# Computed substitutions in an antibody Fv against an archaeal RelE/StbE-family toxin

The target is an archaeal type II toxin-antitoxin system mRNA interferase toxin of the RelE/StbE family.

Target sequence: MSFKILLHPKAKEFLEKVDNESKRRFKNKIKELTHHPNKGKRLKYSNFWSLRVGDYRVIYEIDEEKKRVIILFIGHRKSVYDDFSKLF

Starting binder, an antibody Fv with heavy chain (H:) and light chain (L:), each numbered sequentially: VH: QVQLVQSGAEVKKPGASVKVSCRASGYTYGSYDISWVRQAPGQGLEWMGWINDLLDLTDYSQKLQGRVTMTTDTSTNTVYMELRTLQSDDTAVYYCARLELFSFRRGSPGEKDVWGQGTTVTVSS VL: DVVMTQSPLSLPVTLGQPASISCRSSQSLLSSFGINLLNWFQQGPGQSPRRLIYKASNRDSGVPDRFSGSGSGTDFTLKISRVEAEDVGVYYCMQVLELPLTFGGGTKVEIK

Here is the predicted structure of the unmutated complex.
Amino acid sequence: MSFKILLHPKAKEFLEKVDNESKRRFKNKIKELTHHPNKGKRLKYSNFWSLRVGDYRVIYEIDEEKKRVIILFIGHRKSVYDDFSKLF
Amino acid sequence: QVQLVQSGAEVKKPGASVKVSCRASGYTYGSYDISWVRQAPGQGLEWMGWINDLLDLTDYSQKLQGRVTMTTDTSTNTVYMELRTLQSDDTAVYYCARLELFSFRRGSPGEKDVWGQGTTVTVSS
Amino acid sequence: DVVMTQSPLSLPVTLGQPASISCRSSQSLLSSFGINLLNWFQQGPGQSPRRLIYKASNRDSGVPDRFSGSGSGTDFTLKISRVEAEDVGVYYCMQVLELPLTFGGGTKVEIK
Repeated sequence: MSFKILLHPKAKEFLEKVDNESKRRFKNKIKELTHHPNKGKRLKYSNFWSLRVGDYRVIYEIDEEKKRVIILFIGHRKSVYDDFSKLF
Repeated sequence: QVQLVQSGAEVKKPGASVKVSCRASGYTYGSYDISWVRQAPGQGLEWMGWINDLLDLTDYSQKLQGRVTMTTDTSTNTVYMELRTLQSDDTAVYYCARLELFSFRRGSPGEKDVWGQGTTVTVSS
Repeated sequence: DVVMTQSPLSLPVTLGQPASISCRSSQSLLSSFGINLLNWFQQGPGQSPRRLIYKASNRDSGVPDRFSGSGSGTDFTLKISRVEAEDVGVYYCMQVLELPLTFGGGTKVEIK
């Protein structure tokens, strides 16, 4: 079953600012969610997921009914969850 | 200021293909994050699909799946939409647009949309 | 696909009078974050569309305050408090909740 990958504007902002090598690494890891949406770690007591890309984390949501993965936010592991909670 | 400038009008016969270009000018993040929307004469707007060069994502409306291909050329800041196996009901004005999509969070300011001027494609025998 | 239904199809209005356009979706446009993912567009004669309202009720910058959007879930309204000559054109609602993105059929506003 194939899932569509959608990018929230905040995730786009992050990806626009990283260098091409980093962008390729994010692309490769995020596109794995097309066929393996559960590859990340489900965050406790939530429907949000976290995918590791080096020192960064990709926060995403899975919508099984609509067969889509929404990439919500990307940030450094030290601050990503606090920053996400303040924005969302 | 971001502008999207499209290639000129096309006249095609049934069965042919058309490739419409959409060139971004001005400073833009996500200039390759483009939707294509068409409008048949006297009709409403129809979303055809979307291309994103940040992650090499494309998605096409199911109606057009198999006949449409969207590509980018980063050296010229240009997005292309190719529609194959043209029929008379493909006669329309074709727009490229940068739209703010998939903003699911509360209170986020919207980015202003940017539309090309439109490209008239006429399919006639 | 999400079906978007607009009414009326044609809306002749006297200058300076209000106009009201209805848009209904075949399913709720309310996201998991409580945001209504419904936009309104205006297309003047011979022009490209432009967005007026995003997320049901937020005006884009540069859009006059005589335009307002309201509604939630499946029922949405665009209002023009005092129609001006420059408001002539076709208005479309658009759902941006799920693919394929879909537009309403349009409402043609014209001065009578």

A structure prediction model generated every structure and every binding outcome given here; nothing was measured, and whether any of these designs really binds is unknown.

## Round 1: H:R105→N + H:E111→R + L:L97→N

For H:R105→N + H:E111→R + L:L97→N, made on the starting design, the model expects binding to rise. The first two substitutions sit in CDR-H3 and the third in CDR-L3. In the starting design, H:R105 lies against target L87 and F88 and its side chain hydrogen-bonds to the backbone of L87, but it also places a positive charge close to target K10. H:N105 keeps the bond to L87 and the contact with F88, and adds a hydrogen bond to target H8. H:E111 has no steady partner, whereas H:R111 forms a salt bridge with target E16. At L:97 the backbone hydrogen bond to target R68 is the same with either residue. Relieving one like-charge approach and gaining one opposite-charge pair probably both help, though their shares cannot be separated. All three substitutions carry forward as the running best.

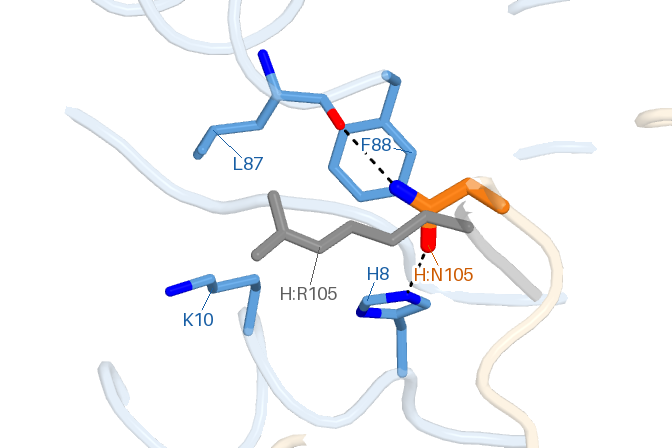
Close-up of H:R105→N with target H8, K10, L87 and F88; the old side chain is gray, the new one orange and the target's residues blue. Each close-up shows one of several predicted models, with close polar atoms joined by dashes; only those that persist from model to model count as bonds in the text.

## Round 2: H:L57→Y + H:R111→K

For the binder in complex with the target, the H:L57→Y + H:R111→K variant is predicted to be a strongly affinity-reducing change. In the running best, H:L57 in CDR-H2 sits against target I5, and H:R111 in CDR-H3 holds its salt bridge with target E16. With both positions changed, the model no longer settles on a reliable pose, so there are no new contacts to compare. Lysine keeps the positive charge at H:111, so the bulkier, more polar tyrosine at H:57 may be the harder change to absorb, but this pair does not isolate it. The running best stays as it was.

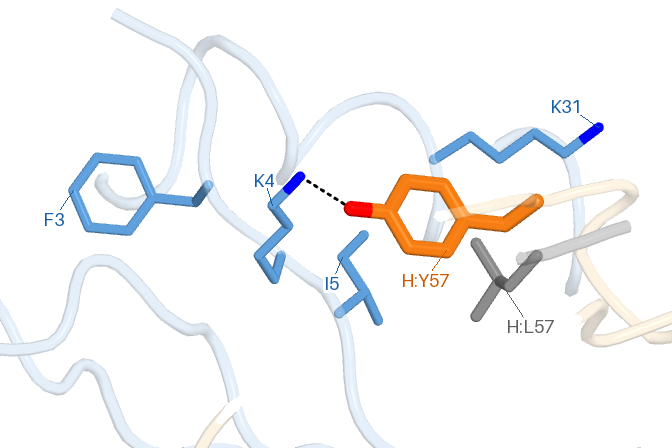
Close-up of H:L57→Y with target F3, K4, I5 and K31.

## Round 3: H:N105→E + H:R111→P

Adding H:N105→E + H:R111→P to the running best should make binding weaker, by the model's estimate. Both positions are in CDR-H3. H:E105 still hydrogen-bonds to target H8 and still touches H8 and F88, but the side-chain bond that H:N105 makes to the backbone of target L87 is gone. H:P111 has no steady contact, where H:R111 has a salt bridge with target E16. Elsewhere, H:E100 loses its contact with target P9. Proline carries no charge to pair with E16, which likely accounts for part of the drop; the share due to glutamate stays open. The running best is unchanged.

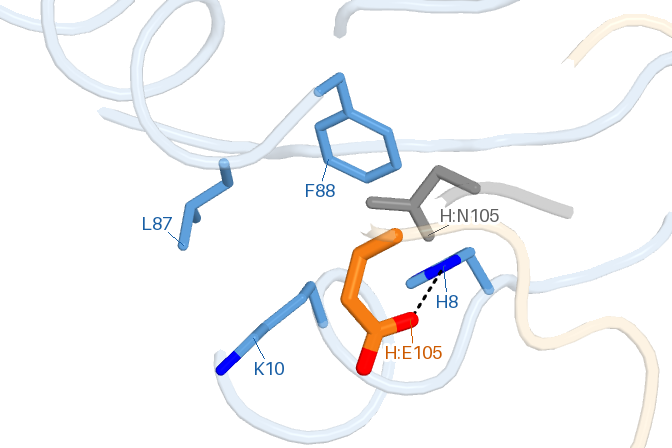
Close-up of H:N105→E with target H8, K10, L87 and F88.

## Round 4: H:F102→W + H:S103→M

For H:F102→W + H:S103→M, the model expects binding to fall sharply. These neighbors lie in CDR-H3. In the running best, H:F102 rests against target L6 and H:S103 against target P9; neither replacement keeps a steady target contact. The damage reaches further: H:L55 comes away from target L15, the backbone of H:D56 loses its hydrogen bond to target K31, and H:N105 loses its bond to the backbone of target L87. Both new side chains are larger than the old ones, so crowding is a reasonable inference, though the pair does not show which residue matters more. Neither substitution is kept.

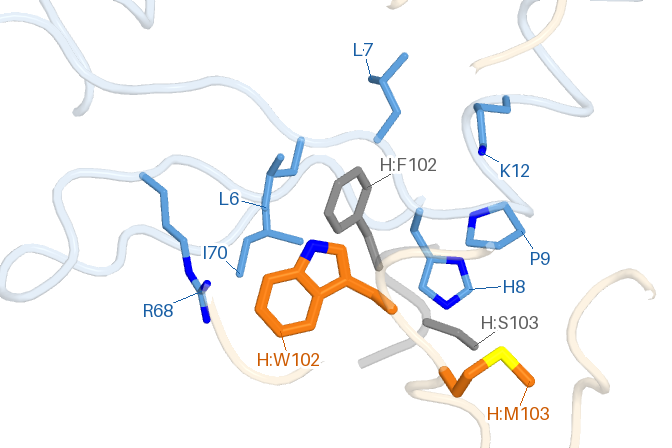
Close-up of H:F102→W + H:S103→M with target L6, L7, H8, P9, K12, R68 and I70.

## Round 5: H:E100→L + H:F104→V + L:S32→L

For the binder in complex with the target, the H:E100→L + H:F104→V + L:S32→L variant is predicted to be a strongly affinity-reducing change. In the running best, H:E100 and H:F104, both in CDR-H3, sit against target P9 and I70 respectively, and L:S32 in CDR-L1 hydrogen-bonds to target E61. The model finds no dependable pose for the triple variant, so the fate of each contact is unknown. One plausible cost is at L:32, since a leucine side chain cannot hydrogen-bond to E61 as serine does. With three changes made at once, none can be singled out. The running best is retained.

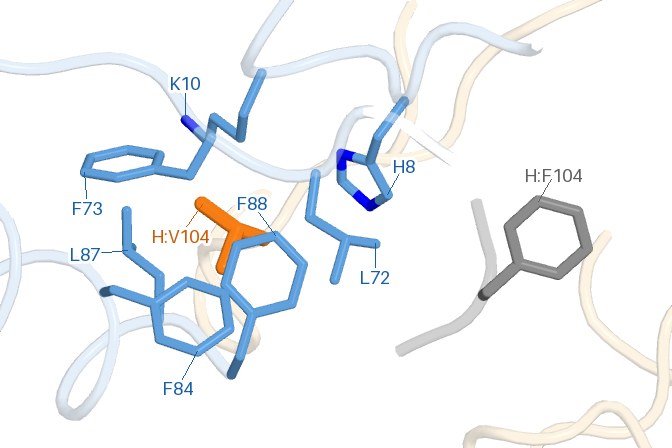
Close-up of H:F104→V, with the variant laid onto the earlier design's pose, and target H8, K10, L72, F73, F84, L87 and F88.

## Round 6: H:S31→Y + L:F33→S

Adding H:S31→Y + L:F33→S to the running best should make binding much weaker, according to the model. H:S31 in CDR-H1 touches target E16 and hydrogen-bonds to target K23. L:F33 in CDR-L1 lies against target F48, L72 and F88, a largely nonpolar and aromatic patch. Once again the predicted complex has no trustworthy pose. Serine is too small and polar to replace the aromatic surface of L:F33, which may explain much of the loss, but the tyrosine at H:31 could contribute too. The running best does not change.

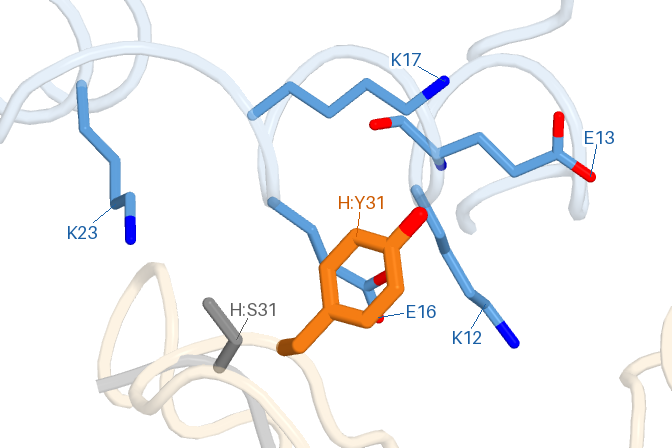
Close-up of H:S31→Y, with the variant laid onto the earlier design's pose, and target K12, E13, E16, K17 and K23.

## Round 7: H:D56→I + H:E100→I

For H:D56→I + H:E100→I, the model expects binding to fall sharply. In the running best, H:D56 in CDR-H2 forms a salt bridge with target K27, and its backbone hydrogen-bonds to target K31. H:E100 in CDR-H3 sits against target P9. The variant gives no reliable pose. Isoleucine has no charge with which to answer K27, so losing that ion pair is a likely part of the cost. Both substitutions remove an acid, however, and their effects are not separated. The running best stands.

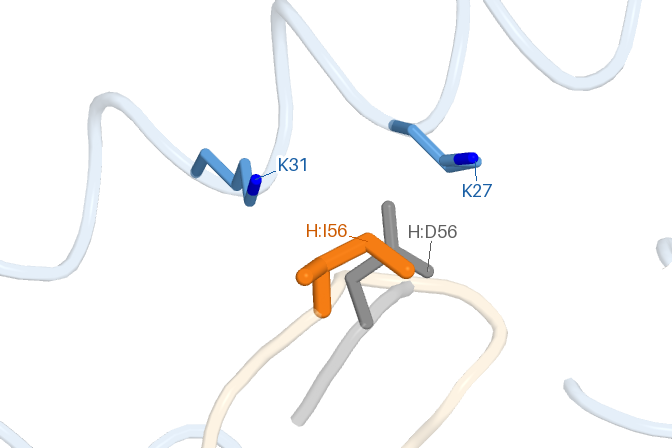
Close-up of H:D56→I with target K27 and K31.

## Round 8: H:T28→D + H:F104→L

For the binder in complex with the target, the H:T28→D + H:F104→L variant is predicted to be an affinity-reducing change. H:28, in CDR-H1, has no steady target contact with either residue. In CDR-H3, H:L104 keeps the contact that H:F104 makes with target I70, and adds contact with target H8 along with a backbone hydrogen bond to it. H:L57 also reaches target L7, and the side chain of H:R106 bonds to the backbone of target F88. Against these gains, H:N105 loses its bond to the backbone of target L87. On balance the contacts do not explain the predicted drop. Neither substitution is carried forward.

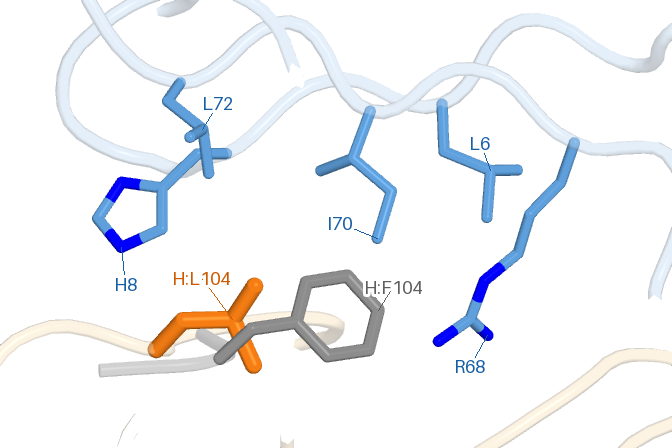
Close-up of H:F104→L with target L6, H8, R68, I70 and L72.

## Round 9: H:F104→P + L:N36→S

Adding H:F104→P + L:N36→S to the running best should make binding much tighter, in the model's prediction. H:P104 in CDR-H3 keeps the contact with target I70 and adds one with target L72. L:36 in CDR-L1 has no steady target contact before or after. Nearby, H:S103 gains a hydrogen bond to target H8. There are losses as well: H:N105 gives up its bond to the backbone of target L87, L:F33 its contact with target L72, and L:E98 its salt bridge with target K66. This mixed tally does not account for so large a gain. Nor is a smaller side chain at H:104 enough of an explanation, since valine and leucine are also smaller than phenylalanine and their variants are predicted to be weaker. Both substitutions enter the running best.

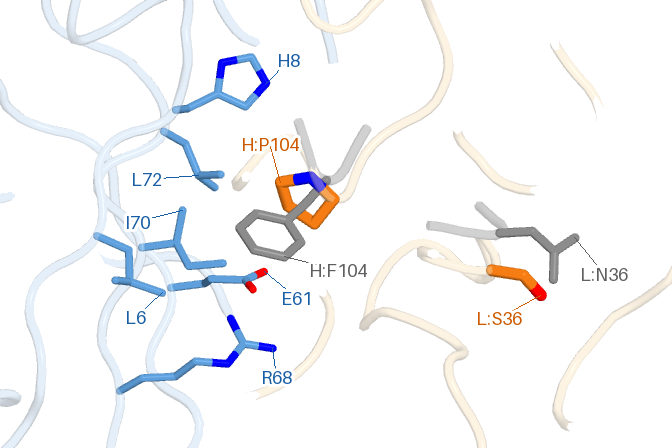
Close-up of H:F104→P + L:N36→S with target L6, H8, E61, R68, I70 and L72.

## Round 10: H:L57→N + L:L37→D

For H:L57→N + L:L37→D, the model expects binding to rise. In the running best, H:L57 in CDR-H2 lies against target I5 and K31. H:N57 replaces this with a side-chain hydrogen bond to the backbone of I5, which leucine cannot make. L:37 in CDR-L1 has no steady target contact with either residue. Around them, H:L55 now meets target I5, H:D56 adds a salt bridge with target K31, and H:L101 reaches target L6. In exchange, H:D33 loses packing against target K12, and H:L54 and H:L55 both leave target L15. The new polar bond at H:57 probably helps, although the contribution of L:D37 is unresolved. Both substitutions join the running best.

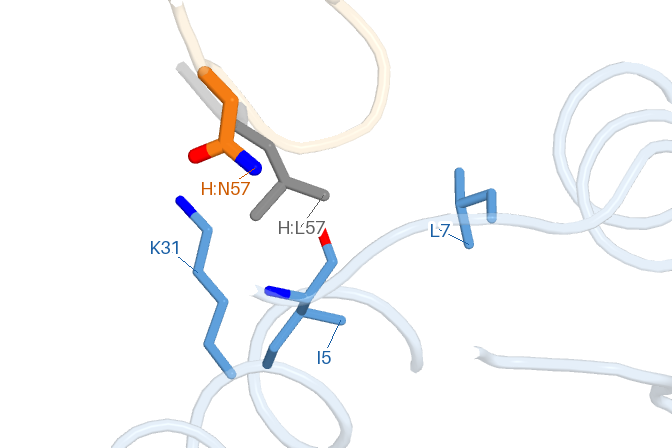
Close-up of H:L57→N with target I5, L7 and K31.

## Round 11: H:G30→E + L:E98→A

For the binder in complex with the target, the H:G30→E + L:E98→A variant is predicted to be a strongly affinity-reducing change. H:G30 in CDR-H1 only grazes target E16, while H:E30 brings a second negative charge close to it. In CDR-L3, L:E98 forms a salt bridge with target K66 in the running best, and L:A98 leaves only slight contact with K66 and R68. H:W50, H:L54 and H:N105 pick up contacts with target L6, L15 and F88, but H:L54 leaves E16, and H:E100 and H:F102 both leave P9. Charge offers a consistent reading, with one repulsion added and one attraction removed, though not a way to apportion the loss. The running best is kept.

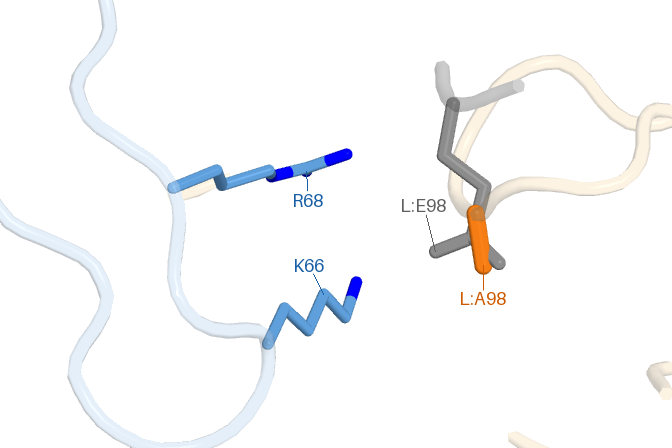
Close-up of L:E98→A with target K66 and R68.

## Round 12: H:P104→F + L:N97→L

Adding H:P104→F + L:N97→L to the running best should make binding much weaker, as the model sees it. In CDR-H3, H:P104 has only a light contact with target P9, whereas H:F104 sits firmly against P9 and E13. In CDR-L3, the backbone hydrogen bond from L:N97 to target R68 disappears, and L:L97 merely grazes that residue. L:S32 also loses contact with target F48. The extra aromatic surface evidently does not compensate. Leucine at L:97 is not incompatible with the R68 bond, because the starting design has both, so the cause remains uncertain. The running best holds its place.

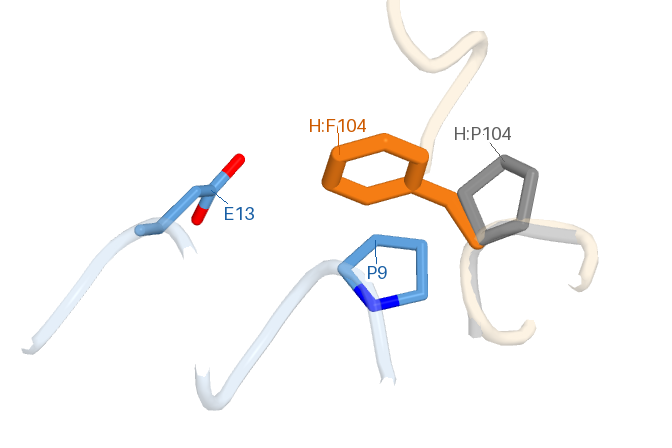
Close-up of H:P104→F with target P9 and E13.

## Round 13: H:S31→G + L:F33→N

For H:S31→G + L:F33→N, the model expects binding to fall sharply. In the running best, H:S31 in CDR-H1 lightly touches target E16, and L:F33 in CDR-L1 is surrounded by target H8, L72, F84, L87 and F88. The binder's pose shifts in the variant. H:G31 makes slight contact with target L7 and K12, and L:N33 has no steady contact at all. H:Y32 gains contact and a hydrogen bond with target E16, and H:L54 gains target K27, but H:L54 leaves K12 and E16 and H:L55 leaves L7. Asparagine is polar and lacks an aromatic ring, so it is a poor stand-in for L:F33 in this nonpolar setting; any effect of H:G31 is not isolated. The running best is unaltered.

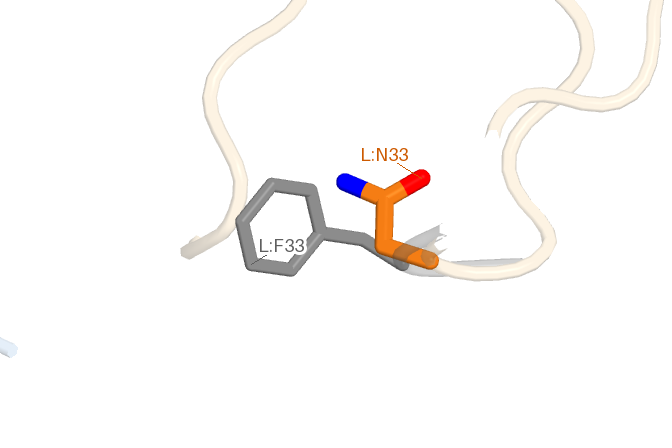
Close-up of L:F33→N, with the old binder laid onto the new pose; no target residue is close enough to be drawn.

## Round 14: H:S31→G + L:F33→Y

For the binder in complex with the target, the H:S31→G + L:F33→Y variant is predicted to be a strongly affinity-reducing change. The pose shifts, and H:G31 again has only slight contact with target L7 and K12. L:Y33 keeps an aromatic ring but leaves target H8, L72, F84, L87 and F88, and instead contacts and hydrogen-bonds to target E61. H:P104 gains contact with H8 and L:N97 a side-chain hydrogen bond to K66, while H:L54 loses L7, K12 and E16. Tyrosine's added hydroxyl is polar, which may favor E61 over the nonpolar surroundings that L:F33 occupies. H:S31→G remains a possible contributor. Neither substitution is adopted.

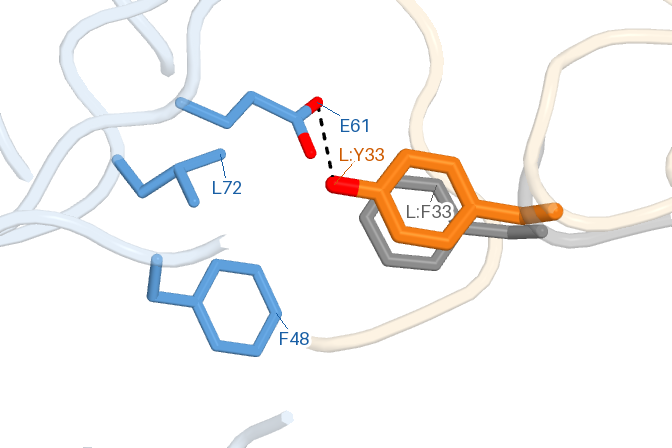
Close-up of L:F33→Y, with the old binder laid onto the new pose, and target F48, E61 and L72.

## Round 15: H:G30→Y + L:F33→W

Adding H:G30→Y + L:F33→W to the running best should make binding much weaker, the model predicts. H:Y30 in CDR-H1 trades a slight contact with target E16 for a slight one with target K23. L:W33 in CDR-L1 touches target L72 and F48 but gives up H8, F84, L87 and F88. H:W50 gains target L6, H:P104 gains H8, and L:N97 gains a side-chain hydrogen bond to K66. H:L54 loses E16, H:L101 loses L6, and H:F102 loses L7. Tryptophan is nonpolar enough but larger than phenylalanine, so it may not fit the same space; the tyrosine at H:30 clouds that inference. The running best remains in place.

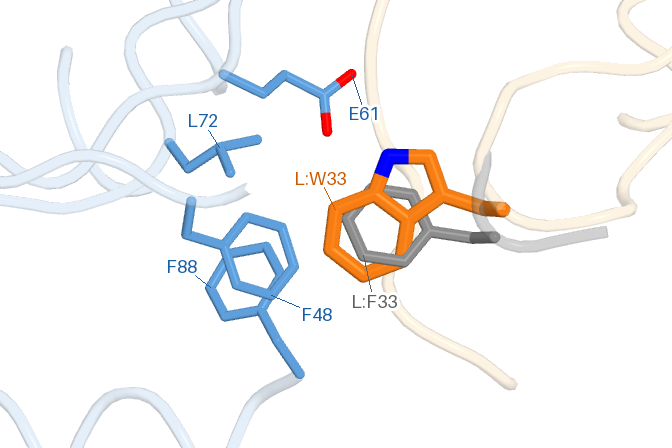
Close-up of L:F33→W, with the old binder laid onto the new pose, and target F48, E61, L72 and F88.

## Overall best design

The overall best is the design reached in round 10, which is predicted to bind far better than the starting design. It carries H:L57→N, H:F104→P, H:R105→N, H:E111→R, L:N36→S, L:L37→D and L:L97→N.

Final binder: VH: QVQLVQSGAEVKKPGASVKVSCRASGYTYGSYDISWVRQAPGQGLEWMGWINDLLDNTDYSQKLQGRVTMTTDTSTNTVYMELRTLQSDDTAVYYCARLELFSPNRGSPGRKDVWGQGTTVTVSS VL: DVVMTQSPLSLPVTLGQPASISCRSSQSLLSSFGISDLNWFQQGPGQSPRRLIYKASNRDSGVPDRFSGSGSGTDFTLKISRVEAEDVGVYYCMQVNELPLTFGGGTKVEIK

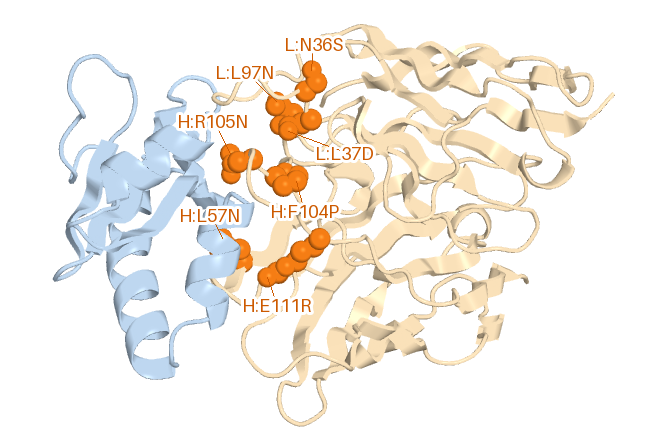
The whole final complex, with the target pale blue, the binder pale orange and the side chains that differ from the start shown as orange spheres.

## What this target wants from a binder

The predictions favor acidic side chains facing the target's many lysines. In the final model, H:D33 and H:E100 pair with K12, H:D56 with K27 and K31, H:D59 with K4, and L:E98 with K66. Variants that replace H:D56, H:E100 or L:E98 with nonpolar residues are all predicted to be much weaker, though always alongside another change; H:D33 and H:D59 are never varied. Near target E16 the preference reverses: arginine at H:111 is favored, and an acid at H:30 is best avoided.

Between the charges, the model favors nonpolar side chains. H:L54, H:L55, H:L101 and H:F102 cover a surface that includes target I5, L6 and L7. L:F33 fills the space among H8, L72, F84, L87 and F88, and the variants with serine, asparagine, tyrosine or tryptophan there are all predicted to be far weaker. Phenylalanine is therefore the safest choice, even though each was tested with a CDR-H1 change.

Some positions call for a particular residue. At H:57, asparagine is favored over leucine, and tyrosine appears in a much weaker variant. At H:104, proline is favored over phenylalanine, leucine and valine, for reasons the contacts leave unclear. At H:105, asparagine is favored over arginine and glutamate. Larger residues at H:102 and H:103 are best avoided as a pair. Because every round combines substitutions, these remain preferences of the model, and single changes would be needed to assign each effect.